# Antibody substitutions against a bacterial OriC-binding nucleoid-associated protein

A tyrosine sits on a helix of the bacterial OriC-binding nucleoid-associated protein, with nonpolar side chains and charged ones nearby. This mixed surface is the target for an antibody Fv.

Target sequence: MTVQDYLLKFRKISSLESLEKLFDHLNYTLTDDSDIINMYRAADHRRAELISGGRLFDVGQVPKSVWHYVQ

Starting Fv: VH: QITLKESGPTLVKPTQTLTLTCTVSGFSLTSNDPHWIRQPPGKALEWLGVILYMDKKVYNAAFMSRLTITKDNSKNQVVLTMNNMDPVDTATYYCARKWKGFGGLDYWGQGTLVTVSS VL: DIQMTQSPSSLSASVGDRVTITCKASQDVNDLLAWYQQKPGKAPKLLIYDATKLETGVPDRFSGSGYGTDFTFTISSLQPEDIATYFCQQLVKFPATFGQGTKLEIK

Modelled complex:
Amino acid sequence: MTVQDYLLKFRKISSLESLEKLFDHLNYTLTDDSDIINMYRAADHRRAELISGGRLFDVGQVPKSVWHYVQ
Amino acid sequence: QITLKESGPTLVKPTQTLTLTCTVSGFSLTSNDPHWIRQPPGKALEWLGVILYMDKKVYNAAFMSRLTITKDNSKNQVVLTMNNMDPVDTATYYCARKWKGFGGLDYWGQGTLVTVSS
Amino acid sequence: DIQMTQSPSSLSASVGDRVTITCKASQDVNDLLAWYQQKPGKAPKLLIYDATKLETGVPDRFSGSGYGTDFTFTISSLQPEDIATYFCQQLVKFPATFGQGTKLEIK
Repeated sequence: MTVQDYLLKFRKISSLESLEKLFDHLNYTLTDDSDIINMYRAADHRRAELISGGRLFDVGQVPKSVWHYVQ
Repeated sequence: QITLKESGPTLVKPTQTLTLTCTVSGFSLTSNDPHWIRQPPGKALEWLGVILYMDKKVYNAAFMSRLTITKDNSKNQVVLTMNNMDPVDTATYYCARKWKGFGGLDYWGQGTLVTVSS
Repeated sequence: DIQMTQSPSSLSASVGDRVTITCKASQDVNDLLAWYQQKPGKAPKLLIYDATKLETGVPDRFSGSGYGTDFTFTISSLQPEDIATYFCQQLVKFPATFGQGTKLEIK
């Protein structure tokens, strides 16, 4: 699955708590390295959106300044 | 502010086990992926392995049988263990971080030269 | 594993020259490609991330382009301080492999 595919899954979620539950499930179940990397990127992207008040960004378009706030 | 520093022995005998510690400051290991990389003198960088911020470990298959990476989030430490050292393992060893969501290794330690000889 | 092949292995150029280094991936790496500068005795320094994006504090004479398998790193006007070895790295799959490096010297 691509970064965009995982991002669409994470975009169904509006809270960090629910996002982390889905992330933990995927982290436990995924075994393919490309799927793991893409899932981590999508989860981090969605964390950036949620910390920006729910503002949506296209993949690769999260400003570097926003990344400074993602913990 | 953000730092990584490799520490451990600089001289190891063949067959011995190398243990290196990467001590980090200015960021959390719960949100950053520490990578281990080495560079033999005058040669290319070799990726050794990573421990992802949610504890999944991935090793380069070429080293997998003798390589272990562990971390202690509360101590800000990442530990590389490599068994059965050989003179060809003589290299500078680096730890570097990938900050989650960022597409590169933005901070590197200064590296430590490990010489493997009799 | 994804092999990263850099060209050339070494080059000499004059101050002010445009320098181009290429990196080819054996499989599609999308835009997950980084460029590093390494000066003798020093750790690598990140210059370019996500194939095209300049890291903070890096001079704008450095640039990157490409997507998929073919990538280019450019120094628009070579400076004396740019003497280094340059590496590409893919971050799409583990092992997160590096290119073999390009040693840049000034004539």

Every structure and every effect on binding here is computed, based on a prediction model's assessment of the interface, and none is measured. Antibody residues carry the prefix VH or VL and are numbered sequentially along each chain; residues without a prefix belong to the target.

Initially, CDR-H2 covers that tyrosine, Tyr40, along with Phe23 and Asn27. CDR-H3 reaches Asp44 and the target's C-terminal region, while VL meets Ile37, Arg41 and Lys64. Each design is compared with its parent, the best sequence up to that point.

## Design 1: tyrosine in place of VH Leu52, glutamate in place of VL Leu91

With these two substitutions, the modelled interface deteriorates sharply. In the parent, VH Leu52 rests against Tyr40 and VL Leu91 grazes Ile37. The variant cannot be placed reliably, so its contacts are unknown. A larger ring may crowd Tyr40, or a charge may sit poorly beside Ile37.

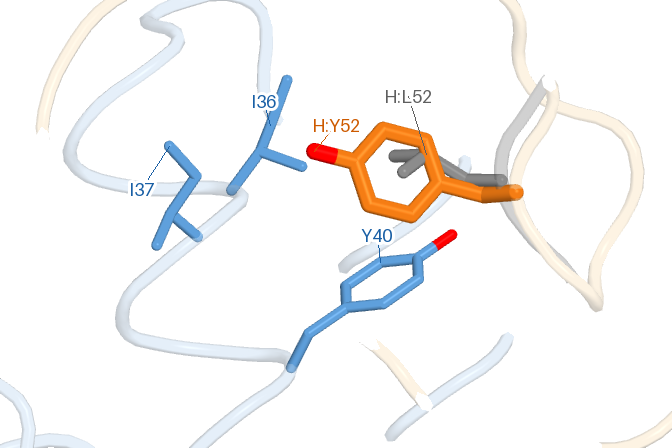
Tyrosine (orange) in place of VH Leu52 (gray), overlaid on the parent's pose, with target Ile36, Ile37 and Tyr40 in blue. In every panel, a dashed line is a polar contact in that particular model; the text goes by what most predictions agree on, which may be fewer bonds.

## Design 2: asparagine in place of VL Val92, phenylalanine in place of VL Ala96

This pair comes out far ahead in the prediction and is carried forward. VL Val92 only brushes Ile37, whereas the asparagine makes a backbone hydrogen bond to Arg41. VL Phe96 lightly touches Arg41, where alanine has no steady contact.

Elsewhere, VH Lys100 gains a salt bridge to Asp44 and contact with Trp67, although VH Gly101 loses its bond to Asp44 and VL Leu32 loosens against Arg41. The benefit may come from this wider adjustment, and neither substitution can be credited alone.

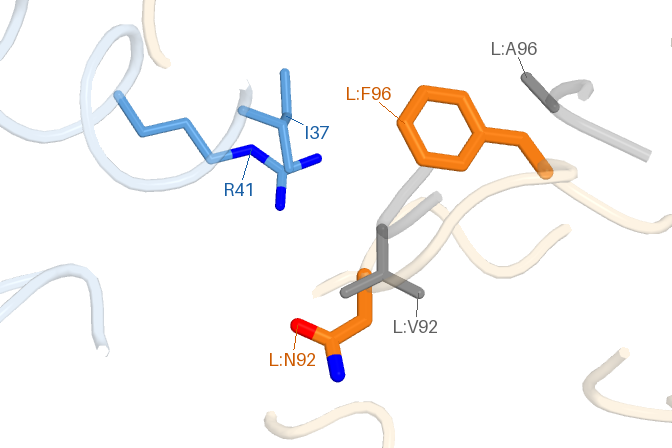
Asparagine in place of VL Val92 and phenylalanine in place of VL Ala96, with target Ile37 and Arg41.

## Design 3: glutamate in place of VH Lys56, tyrosine in place of VL Asn92

The prediction puts this design far behind. The parent's VH Lys56 hydrogen-bonds to the backbone of Asn27 and Leu30, and VL Asn92 bonds to Arg41. No dependable pose emerges for the variant. Glutamate cannot donate hydrogen bonds to backbone carbonyls and might repel them, but the bulky tyrosine could equally be responsible.

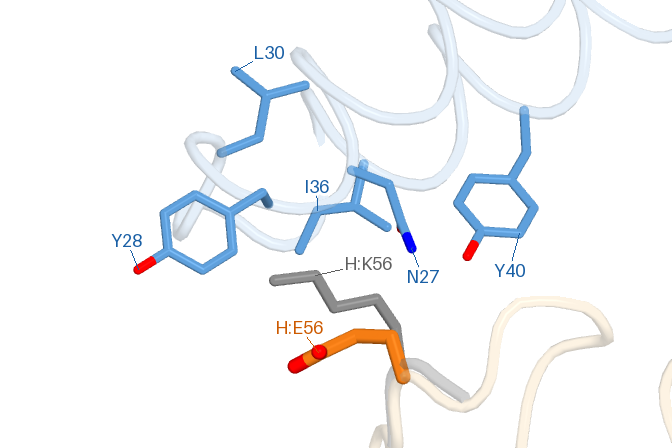
Glutamate in place of VH Lys56, overlaid on the parent's pose, with target Asn27, Leu30 and Ile36.

## Design 4: tyrosine in place of VH Ser31, asparagine in place of VH Tyr53

Here the modelled interface deteriorates greatly. VH Tyr53 lies against Phe23 and Tyr40 while hydrogen-bonding to Asp44 and Arg47. Asparagine keeps only Phe23 among those partners and adds a backbone bond to Asn27.

The new VH Tyr31 reaches Glu20 and Arg47, but the pose shifts and VH Met54 loses its Phe23 contact and backbone bonds. A plausible cause is the loss of a side chain that spans both aromatic and charged neighbours.

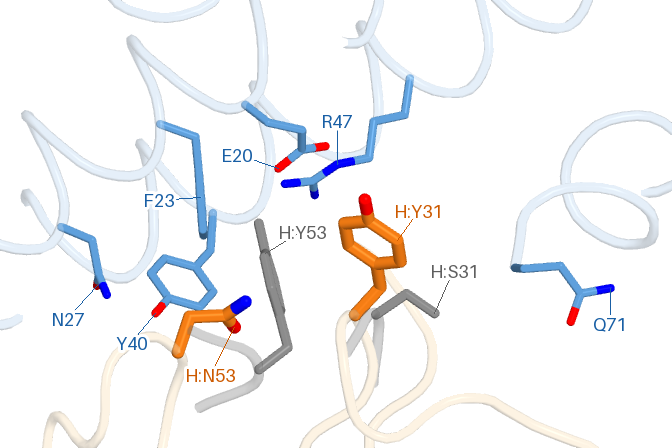
Tyrosine in place of VH Ser31 and asparagine in place of VH Tyr53, with the parent overlaid on the new pose near target Glu20, Phe23, Tyr40 and Arg47.

## Design 5: glycine in place of VH Asp55, glutamine in place of VH Lys100

Together these come out far behind in the prediction. Glutamine gives up the lysine's salt bridge with Asp44 and its hydrogen bond to the Gln71 backbone, leaving only faint contacts. VH position 55 skims Tyr40 with either residue. Losing the positive charge is a likely cost, though glycine could also loosen CDR-H2.

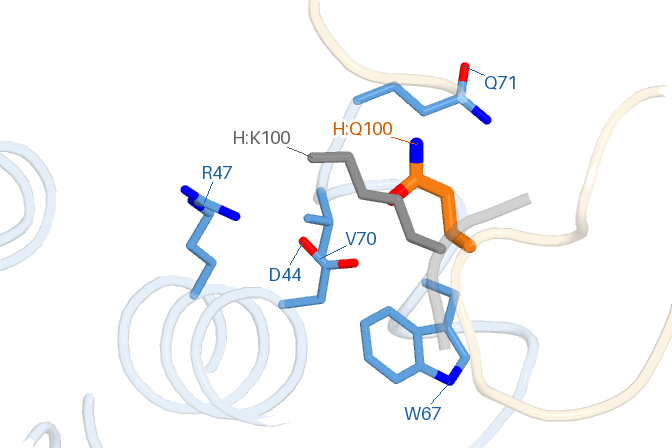
Glutamine in place of VH Lys100, with target Asp44, Trp67 and Gln71.

## Design 6: alanine in place of VH Met54, tyrosine in place of VL Leu32

The modelled interface improves, and this design becomes the parent. Alanine still meets Phe23 and Tyr40 and keeps the backbone bond to Asn27, suggesting that methionine's length is unnecessary. VL Tyr32 settles against Arg41, which leucine hardly reaches; aromatic rings often pair well with arginine's flat charged group.

VL Phe96 also gains contact with Ile37, while VH Lys100 loses its salt bridge. Each substitution's share of the gain is unknown.

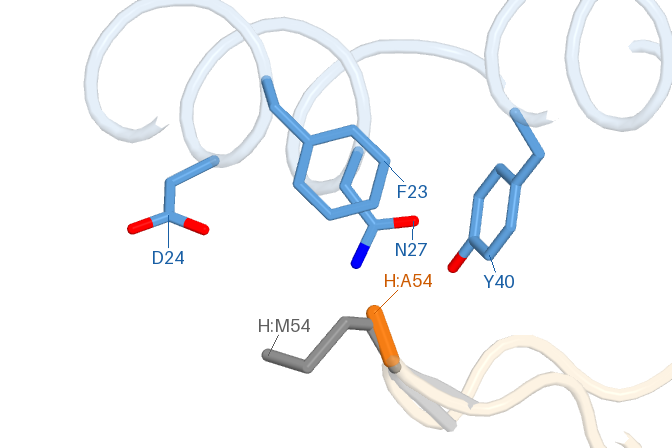
Alanine in place of VH Met54, with target Phe23, Asn27 and Tyr40.

## Design 7: tryptophan in place of VH Gly101

This single substitution falls far behind in the prediction. Glycine just grazes Trp67, whereas tryptophan touches Ile37, Tyr40 and Arg41 and hydrogen-bonds to Asp44. The added contacts do not explain the result. The loop may need glycine's flexibility, or the ring may cover charged groups that prefer water.

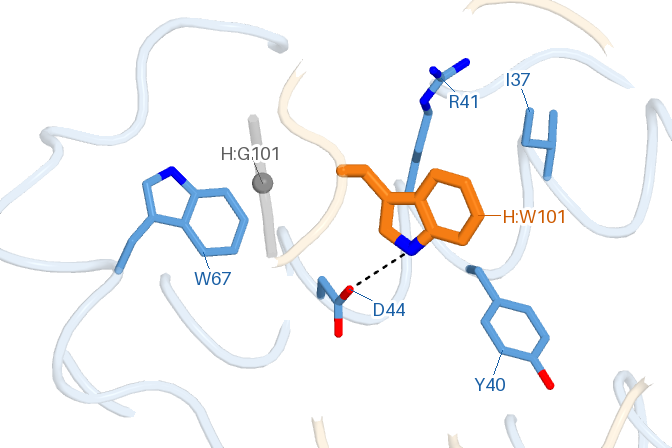
Tryptophan in place of VH Gly101, with target Ile37, Tyr40, Arg41 and Asp44.

## Design 8: leucine in place of VH Gly101, asparagine in place of VL Lys53

With this pair the modelled interface deteriorates. Leucine nestles among Arg41, Asp44, His45 and Trp67, while the shorter VL Asn53 loses lysine's hydrogen bond to the Gly60 backbone. A greasy side chain in largely polar surroundings may be unfavourable, but the lost bond could also contribute.

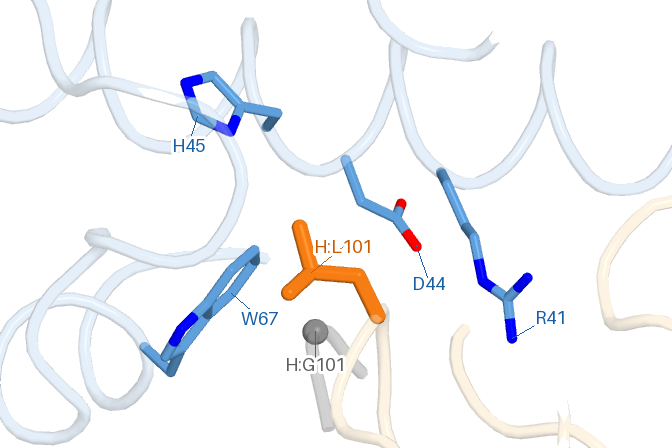
Leucine in place of VH Gly101, with target Arg41, Asp44, His45 and Trp67.

## Design 9: isoleucine in place of VH Phe102

Isoleucine comes out ahead in the prediction and is kept. Both side chains lean on Lys64, so the visible differences lie elsewhere. VH Lys100 recovers its Asp44 salt bridge and Trp67 contact, VH Lys56 meets Tyr40, and VH Lys98 no longer sits near the similarly charged Arg41. The smaller, branched residue may let CDR-H3 arrange its charges more comfortably.

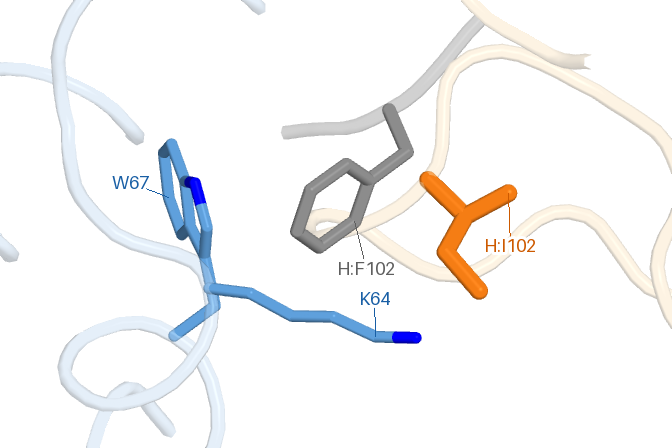
Isoleucine in place of VH Phe102, with target Lys64 and Trp67.

## Design 10: threonine in place of VH Lys56, methionine in place of VH Gly101

The design comes out behind its parent in the prediction. Threonine bonds to Asn27 and touches Ile36 but no longer reaches Leu30 or Tyr40. Methionine spreads across Ile37, Tyr40 and Arg41, and neighbouring VH Lys100 loses its salt bridge. Disturbance of CDR-H3 is one possible explanation, although the two effects are not separated.

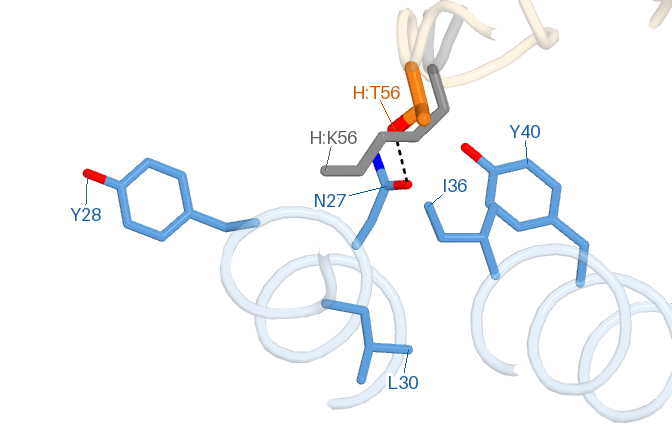
Threonine in place of VH Lys56, with target Asn27, Leu30, Ile36 and Tyr40.

## Design 11: methionine in place of VH Gly101, aspartate in place of VL Tyr32

The modelled interface deteriorates severely with this combination. VL Asp32 trades the ring's contact with Arg41 for a salt bridge, and methionine now rests on Trp67. Meanwhile VH Trp99 loses His68, and VH Lys100 loses its own salt bridge and its Trp67 contact. The new charge pair apparently cannot offset the changes around it.

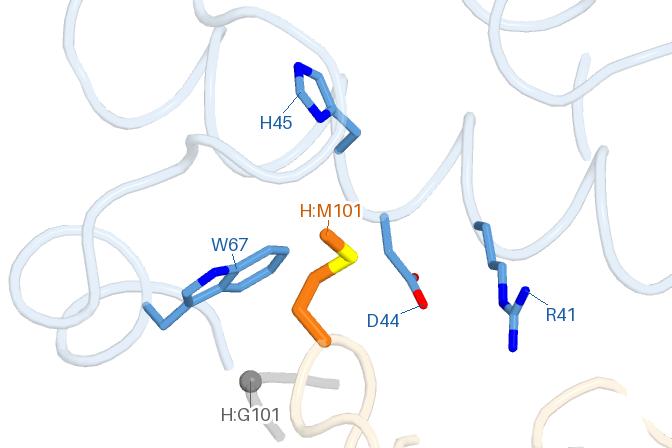
Methionine in place of VH Gly101, with target Arg41, Asp44 and Trp67.

## Design 12: serine in place of VH Ala54

Adding this hydroxyl leaves the design behind in the prediction. Serine stays against Phe23 and Tyr40 and hydrogen-bonds to Asn27 and Tyr40. However, VH Val58 loses Asp33, VH Lys56 loses Tyr40, and VL Asn92 loses its bond to Arg41. This spot beside two rings may prefer a nonpolar group, such as alanine or the earlier methionine.

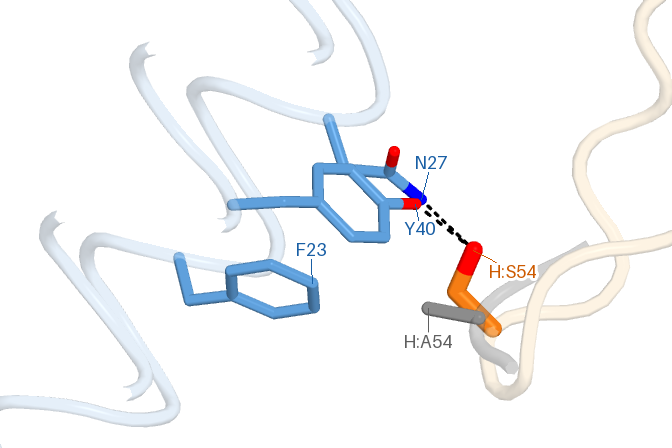
Serine in place of VH Ala54, with target Phe23, Asn27 and Tyr40.

## Design 13: valine in place of VH Asp55

A large deterioration of the modelled interface follows. Aspartate only skims Tyr40, valine has no consistent target contact, and VH Lys56 slips off Tyr40. Such small changes do not account for the outcome. Aspartate often supports tight turns that suit valine poorly, so its role may be to shape CDR-H2.

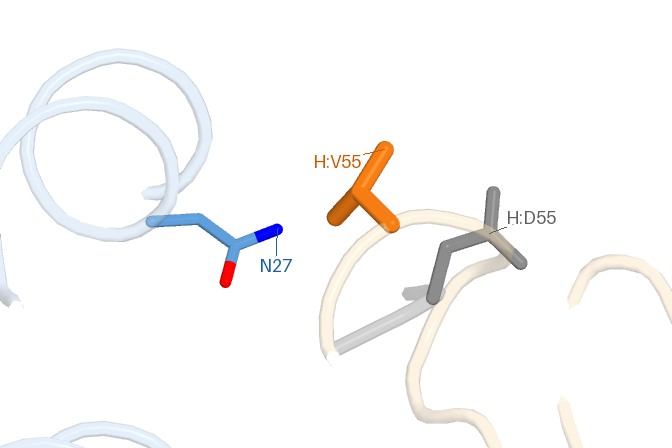
Valine in place of VH Asp55, with target Asn27.

## Design 14: methionine in place of VH Lys56, glutamine in place of VH Lys100

Replacing both lysines puts the design far behind in the prediction. Methionine remains beside Asn27 and Ile36 without the backbone hydrogen bonds. Glutamine remains beside Asp44 and Trp67 without the salt bridge or the bond to Gln71. Much of the packing survives, which points to lost charge or hydrogen bonding at one or both positions.

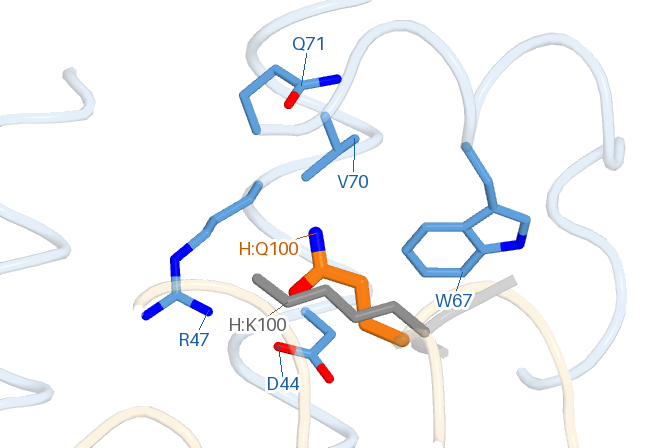
Glutamine in place of VH Lys100, with target Asp44, Arg47, Trp67 and Gln71.

## Design 15: valine in place of VH Lys56

Valine comes out about level in the prediction, and the parent keeps its lysine. Only the Ile36 contact survives, so the bonds to Asn27 and Leu30 appear dispensable. By inference, the partner substitutions become likelier causes of the declines in designs 10 and 14, although valine cannot stand in for every side chain.

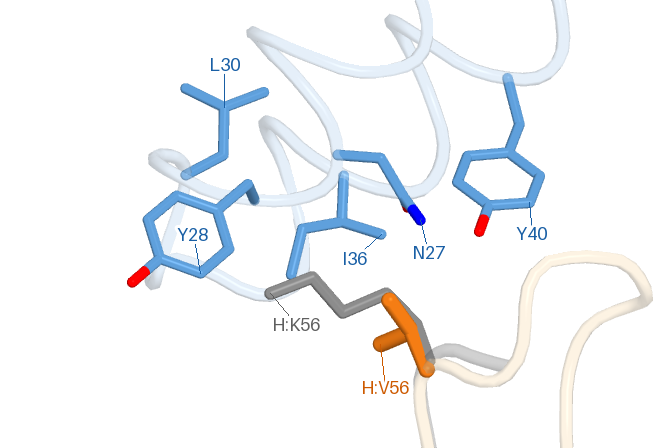
Valine in place of VH Lys56, with target Asn27, Leu30 and Ile36.

## Design 16: leucine in place of both VH Trp99 and VH Lys100

With two leucines, the modelled interface deteriorates steeply. VH Trp99 lies against Trp67 and His68, whereas its replacement finds no steady partner. VH Leu100 touches Asp44 but offers neither a charge nor a side-chain hydrogen bond. Both the lost aromatic surface and the lost polar contacts may contribute.

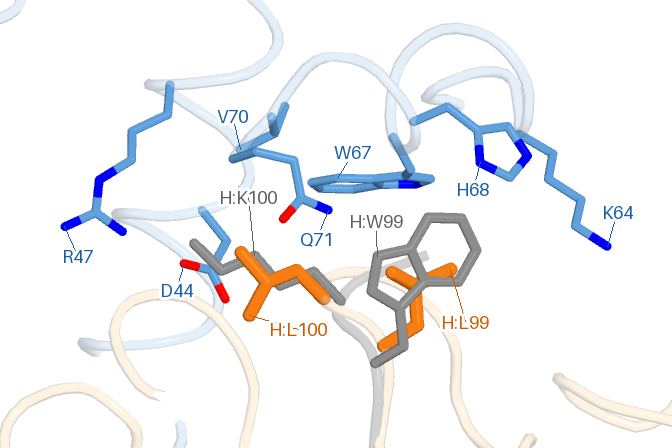
Leucine in place of VH Trp99 and VH Lys100, with target Asp44, Trp67, His68 and Gln71.

## The resulting antibody

Design 9 is the best overall, coming out far ahead of the start in the prediction, with a confidently modelled interface. It carries VH Ala54 and VH Ile102, together with VL Tyr32, VL Asn92 and VL Phe96.

Final Fv: VH: QITLKESGPTLVKPTQTLTLTCTVSGFSLTSNDPHWIRQPPGKALEWLGVILYADKKVYNAAFMSRLTITKDNSKNQVVLTMNNMDPVDTATYYCARKWKGIGGLDYWGQGTLVTVSS VL: DIQMTQSPSSLSASVGDRVTITCKASQDVNDYLAWYQQKPGKAPKLLIYDATKLETGVPDRFSGSGYGTDFTFTISSLQPEDIATYFCQQLNKFPFTFGQGTKLEIK

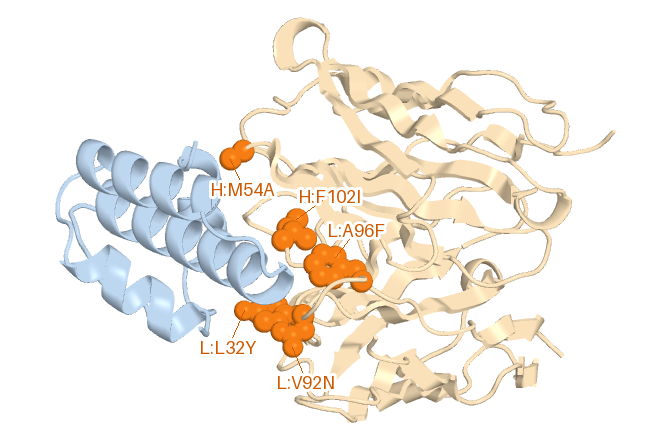
The final complex, with the target pale blue, the antibody pale orange and side chains that differ from the start as orange spheres.

## What this target wants from a binder

Around Phe23 and Tyr40, the predictions favor nonpolar VH Leu52 and VH Ala54 flanking VH Tyr53, which also hydrogen-bonds to Asp44 and Arg47. In CDR-H3 they favor aromatic VH Trp99 against Trp67 and His68, positive VH Lys100 beside Asp44, and isoleucine over phenylalanine at VH position 102, next to Lys64.

Around Ile37 and Arg41, the favored combination is the rings of VL Tyr32, VL Phe94 and VL Phe96, with a backbone bond from VL Asn92. Most of these preferences rest on paired substitutions, and VL Phe94 is never varied. VH position 56 accepts either lysine or valine against Ile36.

The predictions argue against bulky replacements for VH Gly101, serine at VH position 54, and giving up VH Asp55 or the charge of VH Lys100. A residue that hardly meets the target can still matter, and extra contacts alone do not ensure a better modelled interface.